The binder covers an acidic stretch near the target's N-terminus, made up of a short helix, the loop after it and several strands. The target is a bacterial protein containing a transcriptional coactivator p15 (PC4) C-terminal domain, and the binder is a nanobody. Nothing here has been assayed: the structures and all effects on binding are computed. Numbering is sequential along each chain and follows no antibody scheme.

Target: MAETVEELTISYEEDGVVVTDELDKVILSKGAWATVLYKYRSWDKAKNGYGPVAFTIRRYRKQNGEYKQQSKFTISSEDQARKIIGALEGWIGKN

Starting nanobody: QVKLQESGGGLVQPGGSLRLSCASSVPLRGFHYTGWYRQAPGKQRELVAGITRSGRTFYADSVKGRFTISRDDAKNTVFLQMNSLTTEDTAVYYCNARWRGRDGNESYWGQGTQVTVSS

Co-folded model of the target and the binder:
């Protein structure tokens, strides 16, 4: 279990294959509650290769010195990501 | 059986440099994360630097710009280059490797190597 936000990962391996391949992350907030945005790709067994890049937001609560995942939201496509970006920029202003 | 062996510690004067090595008995690419931690007397163990399977690195604020973590998959070895050392860097340095998979999370530690910075 991770004691710091820097140590958090969504990387996951099965049978010698990295099924969830974490490509990068951005720490959106840290403390007793942490929110992390991950860039990743998933192994597609049918293609014998990785699918397209996706994104997921994970929230964690620090309990007994370790971060425990509490919730997630997955941004499953570039199109969905662009809609989210556009909406947020429209509401708060691009800086 | 996973075994991590640290080396390269020792006594050094302030401003000096050391290079720590952590040799793994198994391929490093099997770990999603390999990192260095340190523990000074009377203090909690703290993260110093880490490197992920994809090669992304991160550092504690206290060592940024002075320490560099790197990985050599052919040698199954992770390195920590420590420059511009101060007495506050005195600690036992531990190598850690982590695996996350179907059977849960696994965490492996070396025995540690002493780094002493004194004038």
């Amino acid at each position: 279990m991770a004691e710091t936000v820097e140590e958090l990962t969504i990387s996951y391996e099965e049978d010698g294959v990295v099924v969830t391949d974490e490509l990068d992350k951005v720490i959106l907030s840290k403390g007793a509650w942490a929110t992390v945005l991950y860039k990743y790709r998933s192994w597609d067994k049918a293609k014998n290769g990785y699918g397209p890049v996706a994104f997921t937001i994970r929230r964690y609560r620090k309990q007994n010195g370790e971060y425990k995942q509490q919730s997630k939201f997955t941004i499953s496509s570039e199109d969905q990501a662009r809609k989210i970006i556009g909406a947020l920029e429209g509401w708060i202003g691009k800086n | 059986q996973v075994k991590l062996q640290e080396s390269g510690g020792g006594l050094v004067q302030p401003g000096g440099s050391l290079r720590l090595s952590c040799a793994s008995s198994v391929p490093l690419r099997g770990f999603h994360y390999t990192g260095w931690y340190r523990q000074a007397p009377g203090k909690q163990r703290e993260l110093v630097a880490g490197i992920t399977r994809s090669g992304r690195t991160f550092y504690a604020d206290s060592v940024k710009g002075r320490f560099t973590i790197s990985r050599d998959d052919a040698k199954n070895t992770v390195f920590l280059q420590m420059n511009s050392l101060t007495t506050e860097d005195t600690a036992v340095y531990y190598c850690n490797a982590r695996w996350r998979g179907r059977d849960g999370n696994e965490s492996y530690w070396g025995q540690g190597t002493q780094v002493t910075v004194s004038s």

Mutations are always in the binder, and each mutant is compared with the parent sequence, the best design up to that point.

Phe58Leu/Arg100Tyr/Arg102Pro is strongly disfavored by the calculation. In the parent, CDR2's Phe58 rests on target Glu6. In CDR3, Arg100 hydrogen-bonds to the target backbone at Ile10, Ser11 and Glu13, while Arg102 forms salt bridges with target Glu14 and Asp15. The mutant cannot be placed reliably, perhaps because so much polar anchoring goes at once.

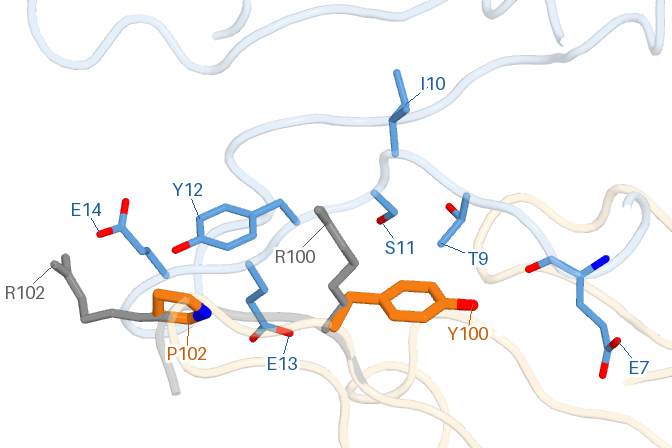
Arg102Pro and Arg100Tyr, laid onto the parent's pose beside target Thr9 to Glu14, with old side chains gray, new ones orange and target residues blue. Here and below, any dashes link polar atoms that lie close in one sampled model; the text follows the consensus of the predictions, so the two can differ.

Arg53Ile, in CDR2, is predicted to diminish binding. The arginine hydrogen-bonds to target Ser11, pairs with Glu13 and leans on Val18. Isoleucine cannot supply the polar interactions, which may explain why no dependable pose emerges.

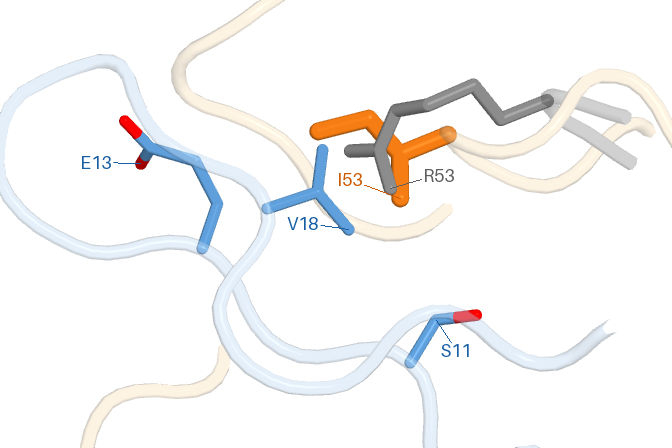
Arg53Ile near target Ser11, Glu13 and Val18.

Arg56Asp/Arg102His is predicted to bind far more weakly. CDR2's Arg56 forms a salt bridge with target Asp24, although it also lies near the like charge of Lys25. Aspartate would face Asp24 with a negative charge, and mostly neutral histidine would weaken the pairing with target Glu14 and Asp15. The mutant's placement is uncertain, and either mutation could be responsible.

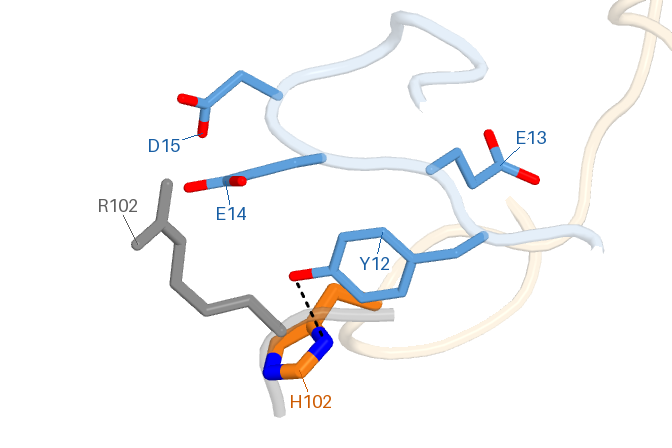
Arg102His near target Tyr12 to Asp15.

Arg53Leu/Gly101Val is predicted to be highly deleterious. Position 53 again loses its polar group, and a branched residue replaces a CDR3 glycine that only grazes target Tyr12 and Glu13. Valine might restrict the loop, but there is no trustworthy pose to check.

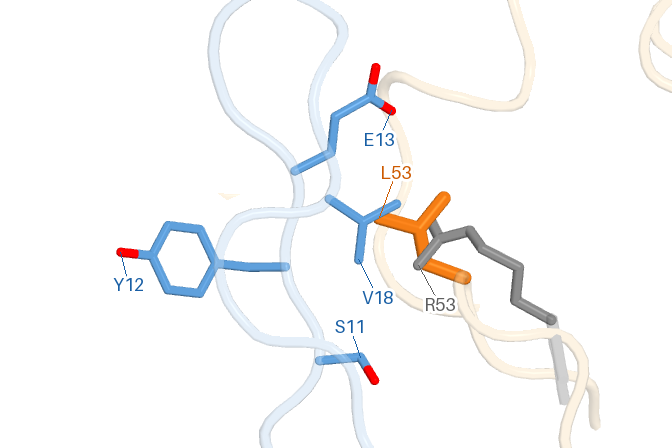
Arg53Leu near target Ser11, Glu13 and Val18.

The calculation heavily disfavors His32Glu/Ser54Ala. CDR1's His32 lies against target Thr9 and Ser11, whereas CDR2's Ser54 hardly reaches Glu22 and Leu23. The binding geometry is unresolved, though adding a carboxylate beside an acidic surface is a plausible cost.

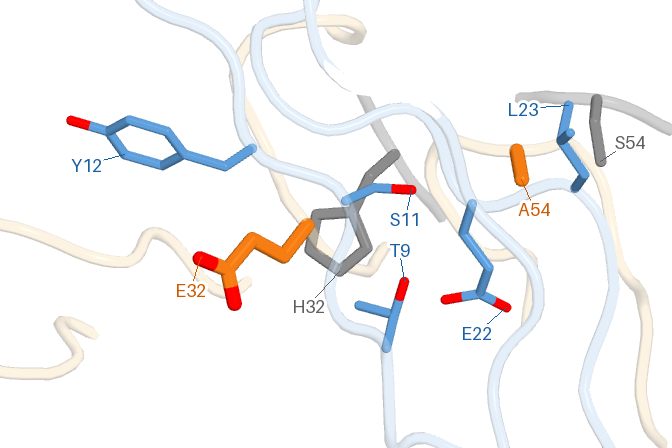
His32Glu and Ser54Ala near target Thr9, Ser11, Glu22 and Leu23.

Gly30Gln, in CDR1, is predicted to be neutral. Like glycine, glutamine merely brushes target Glu13. The hydrogen bond from CDR3's Trp99 to that glutamate disappears without evident penalty, and the parent stays.

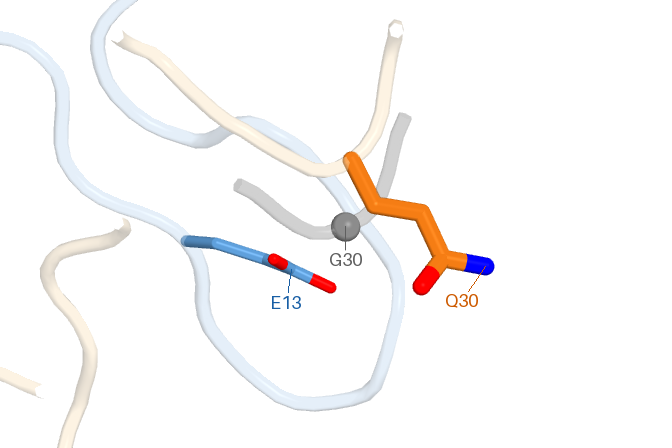
Gly30Gln near target Glu13.

Tyr33Trp/Ser54Pro is predicted to boost binding greatly. In CDR1, Tyr33 scarcely meets target Glu7, but the larger indole lies against helix residues Glu6 and Glu7. Pro54 settles on target Leu23, a nonpolar partner suited to its ring. Binder Phe58 also gains contact with target Lys25 and Ile27, and Arg56 no longer crowds Lys25's positive charge. Fuller packing probably explains the gain, though the mutations cannot be credited separately. Both are carried forward.

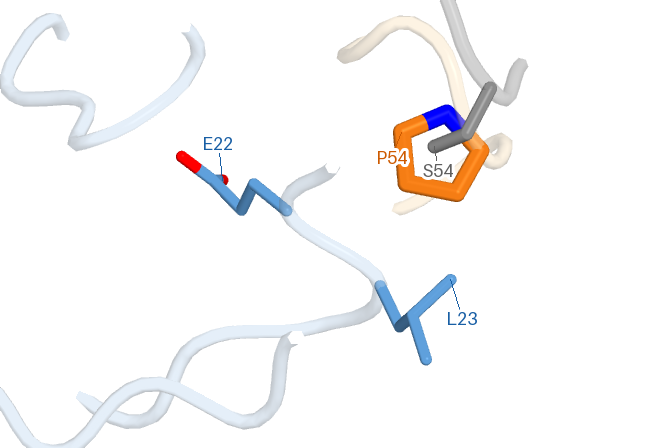
Ser54Pro near target Glu22 and Leu23.

Arg56Gln is favored by the calculation. Glutamine exchanges the salt bridge to target Asp24 for a hydrogen bond, keeps the bond to Lys25's backbone and fits against both residues. A neutral amide seems well suited to a site with opposite charges side by side. This mutant becomes the parent.

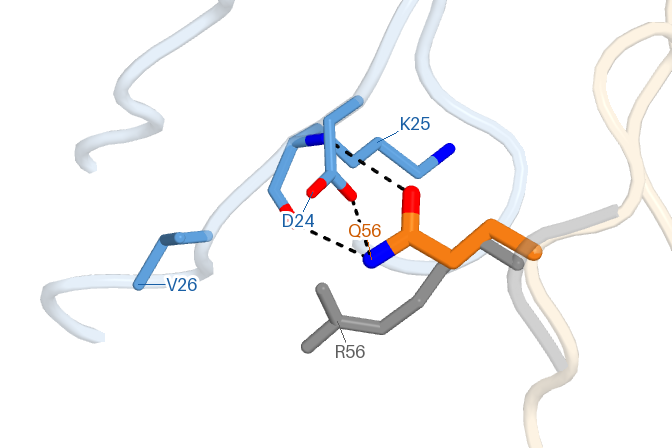
Arg56Gln near target Asp24, Lys25 and Val26.

Phe58Pro/Gly101Thr is predicted to diminish binding sharply. Proline still touches target Glu6 but loses the phenyl ring's reach to Lys25 and Ile27, while Thr101 remains marginal. Binder Leu47, Arg53 and Gln56 also lose contacts, suggesting a wider loosening.

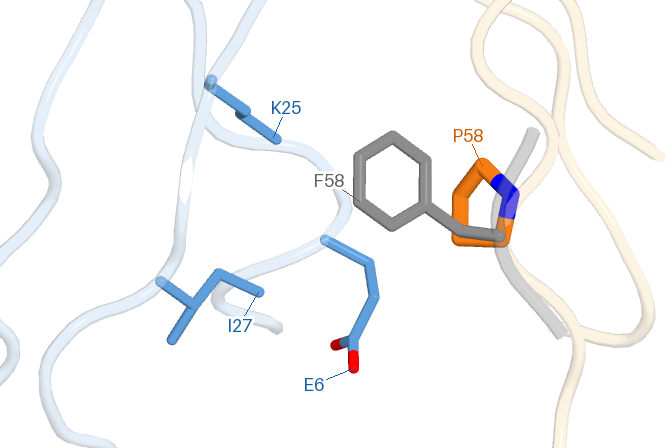
Phe58Pro near target Glu6, Lys25 and Ile27.

Gly30Arg/Arg53Asp/Phe58Tyr is predicted to bind much more weakly. Arg30 gains a salt bridge to target Glu13, and Tyr58 preserves the phenylalanine's contacts. However, Asp53 gives up the hydrogen bond to target Ser11 and finds no lasting partner, and binder His32 and Gln56 lose packing. The charge reversal at 53 is the likeliest cause, though it is not tested alone.

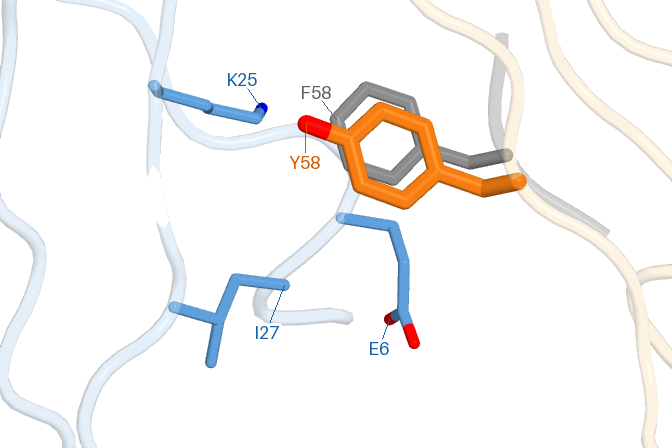
Phe58Tyr near target Glu6, Lys25 and Ile27.

Arg98Lys/Arg102Gln/Asp103Tyr, all in CDR3, is predicted to be beneficial. Lys98 stays against target Glu7 without arginine's salt bridge. Gln102 gives up its salt bridges and a bond to target Tyr12, but keeps the backbone pairing with Glu13 and hydrogen-bonds to Asp15's side chain and backbone. Neither residue at 103 engages the target steadily. The contacts do not clearly explain the gain, though removing the aspartate may ease repulsion from the acidic surface. All three mutations join the parent sequence.

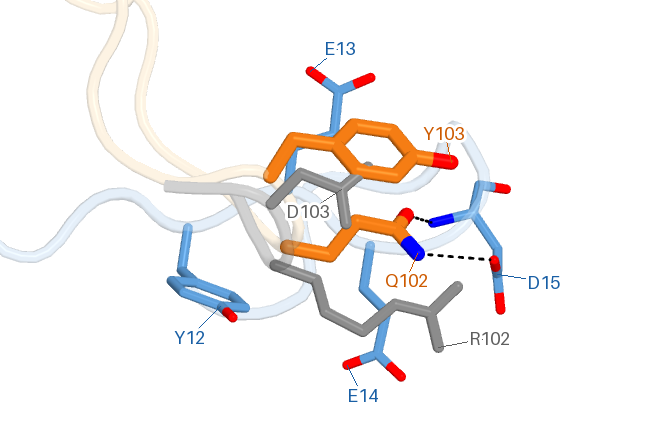
Arg102Gln and Asp103Tyr near target Tyr12 to Asp15.

Trp99Tyr/Gly101Tyr is disfavored by the calculation. Tyr99 reproduces tryptophan's hydrogen bond and packing with target Glu13, and Tyr101 adds little contact. Nearby hydrogen bonds rearrange: Arg100 shifts from target Ile10 to Thr9, Arg53 releases Ser11 and Gln102 releases the Asp15 backbone. The cost may lie in these indirect changes.

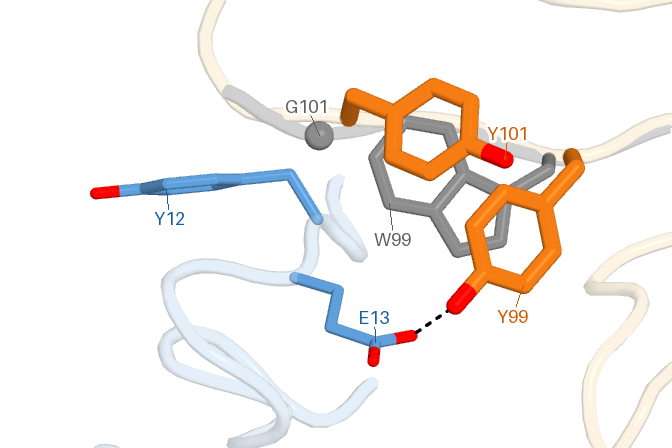
Trp99Tyr and Gly101Tyr near target Tyr12 and Glu13.

Arg100Tyr on its own is predicted to be deleterious. Tyrosine keeps the main-chain pairing with target Glu13 and touches Thr9, but loses the bonds to the Ile10 and Ser11 backbone and the packing on Tyr12. Binder His32 and Arg53 find new partners, evidently without compensating. Arginine's long, donor-rich side chain appears better matched to this loop.

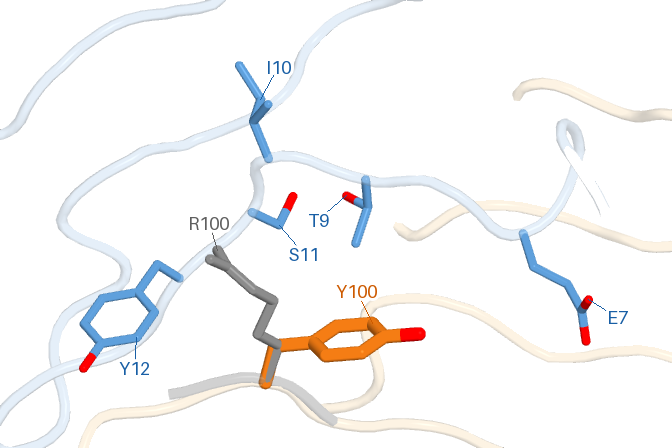
Arg100Tyr near target Glu7 and Thr9 to Tyr12.

Pro54Gly/Lys98Gly/Trp99Phe is predicted to diminish binding substantially. The glycines give up most of the contact with target Leu23 and any steady hold on Glu7, and may make both loops more flexible. Phenylalanine still covers target Glu13 but lacks a donor to hydrogen-bond with it.

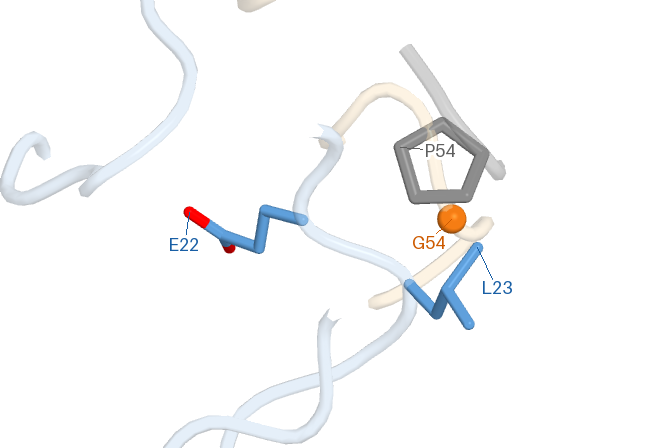
Pro54Gly near target Glu22 and Leu23.

Arg53Lys/Pro54Phe/Gly101Ser is predicted to bind more weakly. Lys53 leaves target Ser11 and Val18 for a salt bridge with Asp21, Phe54 spreads across Asp21 to Leu23, and Ser101 meets Glu13. Binder Arg100 loses its bond to target Ile10. The new contacts apparently fail to make up for the weaker hold on the loop.

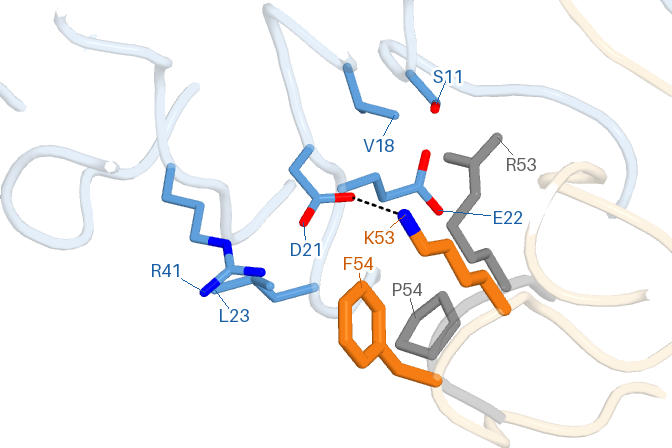
Pro54Phe and Arg53Lys near target Ser11, Val18 and Asp21 to Leu23.

Pro54His is predicted to leave binding about unchanged. Histidine keeps contact with target Leu23 and adds a hydrogen bond to Asp21, while binder His32 and Arg53 let go of Ser11. These changes may cancel, and proline is retained.

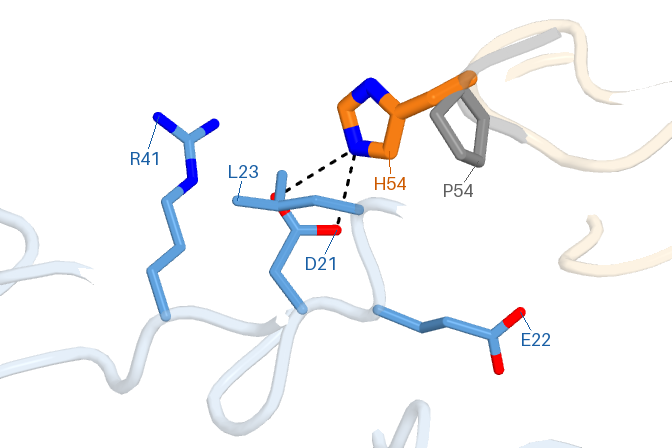
Pro54His near target Asp21, Glu22 and Leu23.

Gly30Asn/Arg100Gly/Gly101Ala is markedly disfavored by the calculation. Asn30 has no stable partner, and Gly100 loses arginine's bonds along the target backbone. Ala101 pairs with the main chain of target Ser11 and binder His32 gains hydrogen bonds, but Trp99 comes off target Glu13. Removing Arg100 probably disrupts the seating of CDR3.

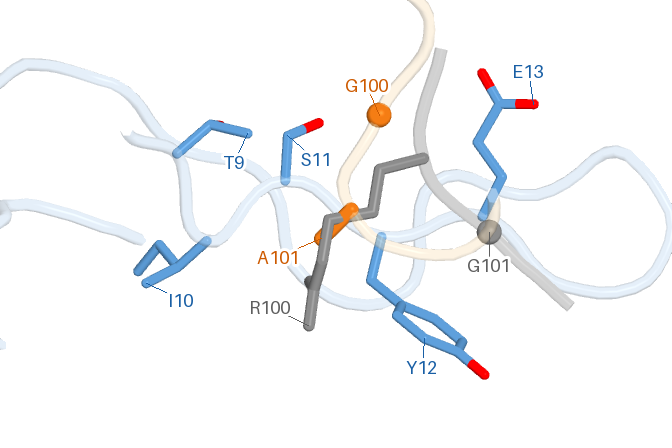
Arg100Gly and Gly101Ala near target Thr9 to Glu13.

The best design overall is Tyr33Trp/Ser54Pro/Arg56Gln/Arg98Lys/Arg102Gln/Asp103Tyr. It is predicted to bind far more tightly than the starting nanobody, with a confidently modelled interface.

Final nanobody: QVKLQESGGGLVQPGGSLRLSCASSVPLRGFHWTGWYRQAPGKQRELVAGITRPGQTFYADSVKGRFTISRDDAKNTVFLQMNSLTTEDTAVYYCNAKWRGQYGNESYWGQGTQVTVSS

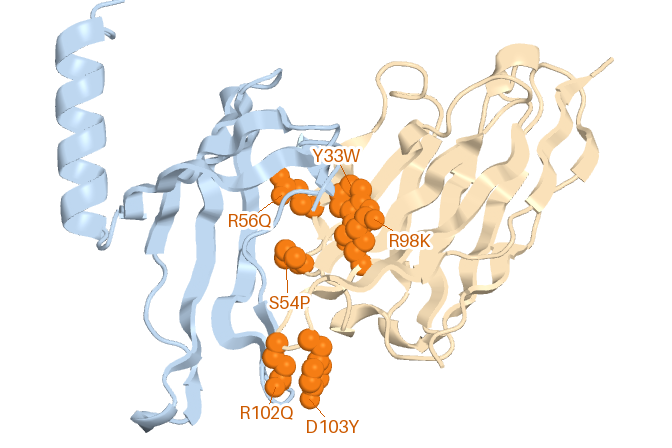
The final complex, with the target pale blue, the binder pale orange and side chains that differ from the start as orange spheres.

The predictions favor a binder that combines hydrogen bonds along target Ile10 to Asp15 with packing on the neighboring helix and strands. Arginine is preferred at binder positions 53 and 100, where single replacements are predicted to weaken binding. His32 lies against target Thr9 and Ser11, Trp99 offers Glu13 a ring and a donor, and Gln102 supplies an amide for Asp15.

On the target helix, the favored design sets Trp33 against Glu6 and Glu7, supported by Lys98 and framework residues Tyr37 and Leu47. An aromatic ring at 58 reaches from target Glu6 to Lys25 and Ile27. Proline or histidine at 54 covers target Leu23, and neutral glutamine at 56 is preferred to arginine beside Asp24 and Lys25. Despite the target's acidity, more salt bridges do not necessarily improve the prediction.

The calculations argue against acidic residues at 32, 53 or 56, stripping the side chains from 54, 98 or 100, and replacing Gly101 or the aromatic ring at 58. All of those warnings come from combined mutations, so each is provisional.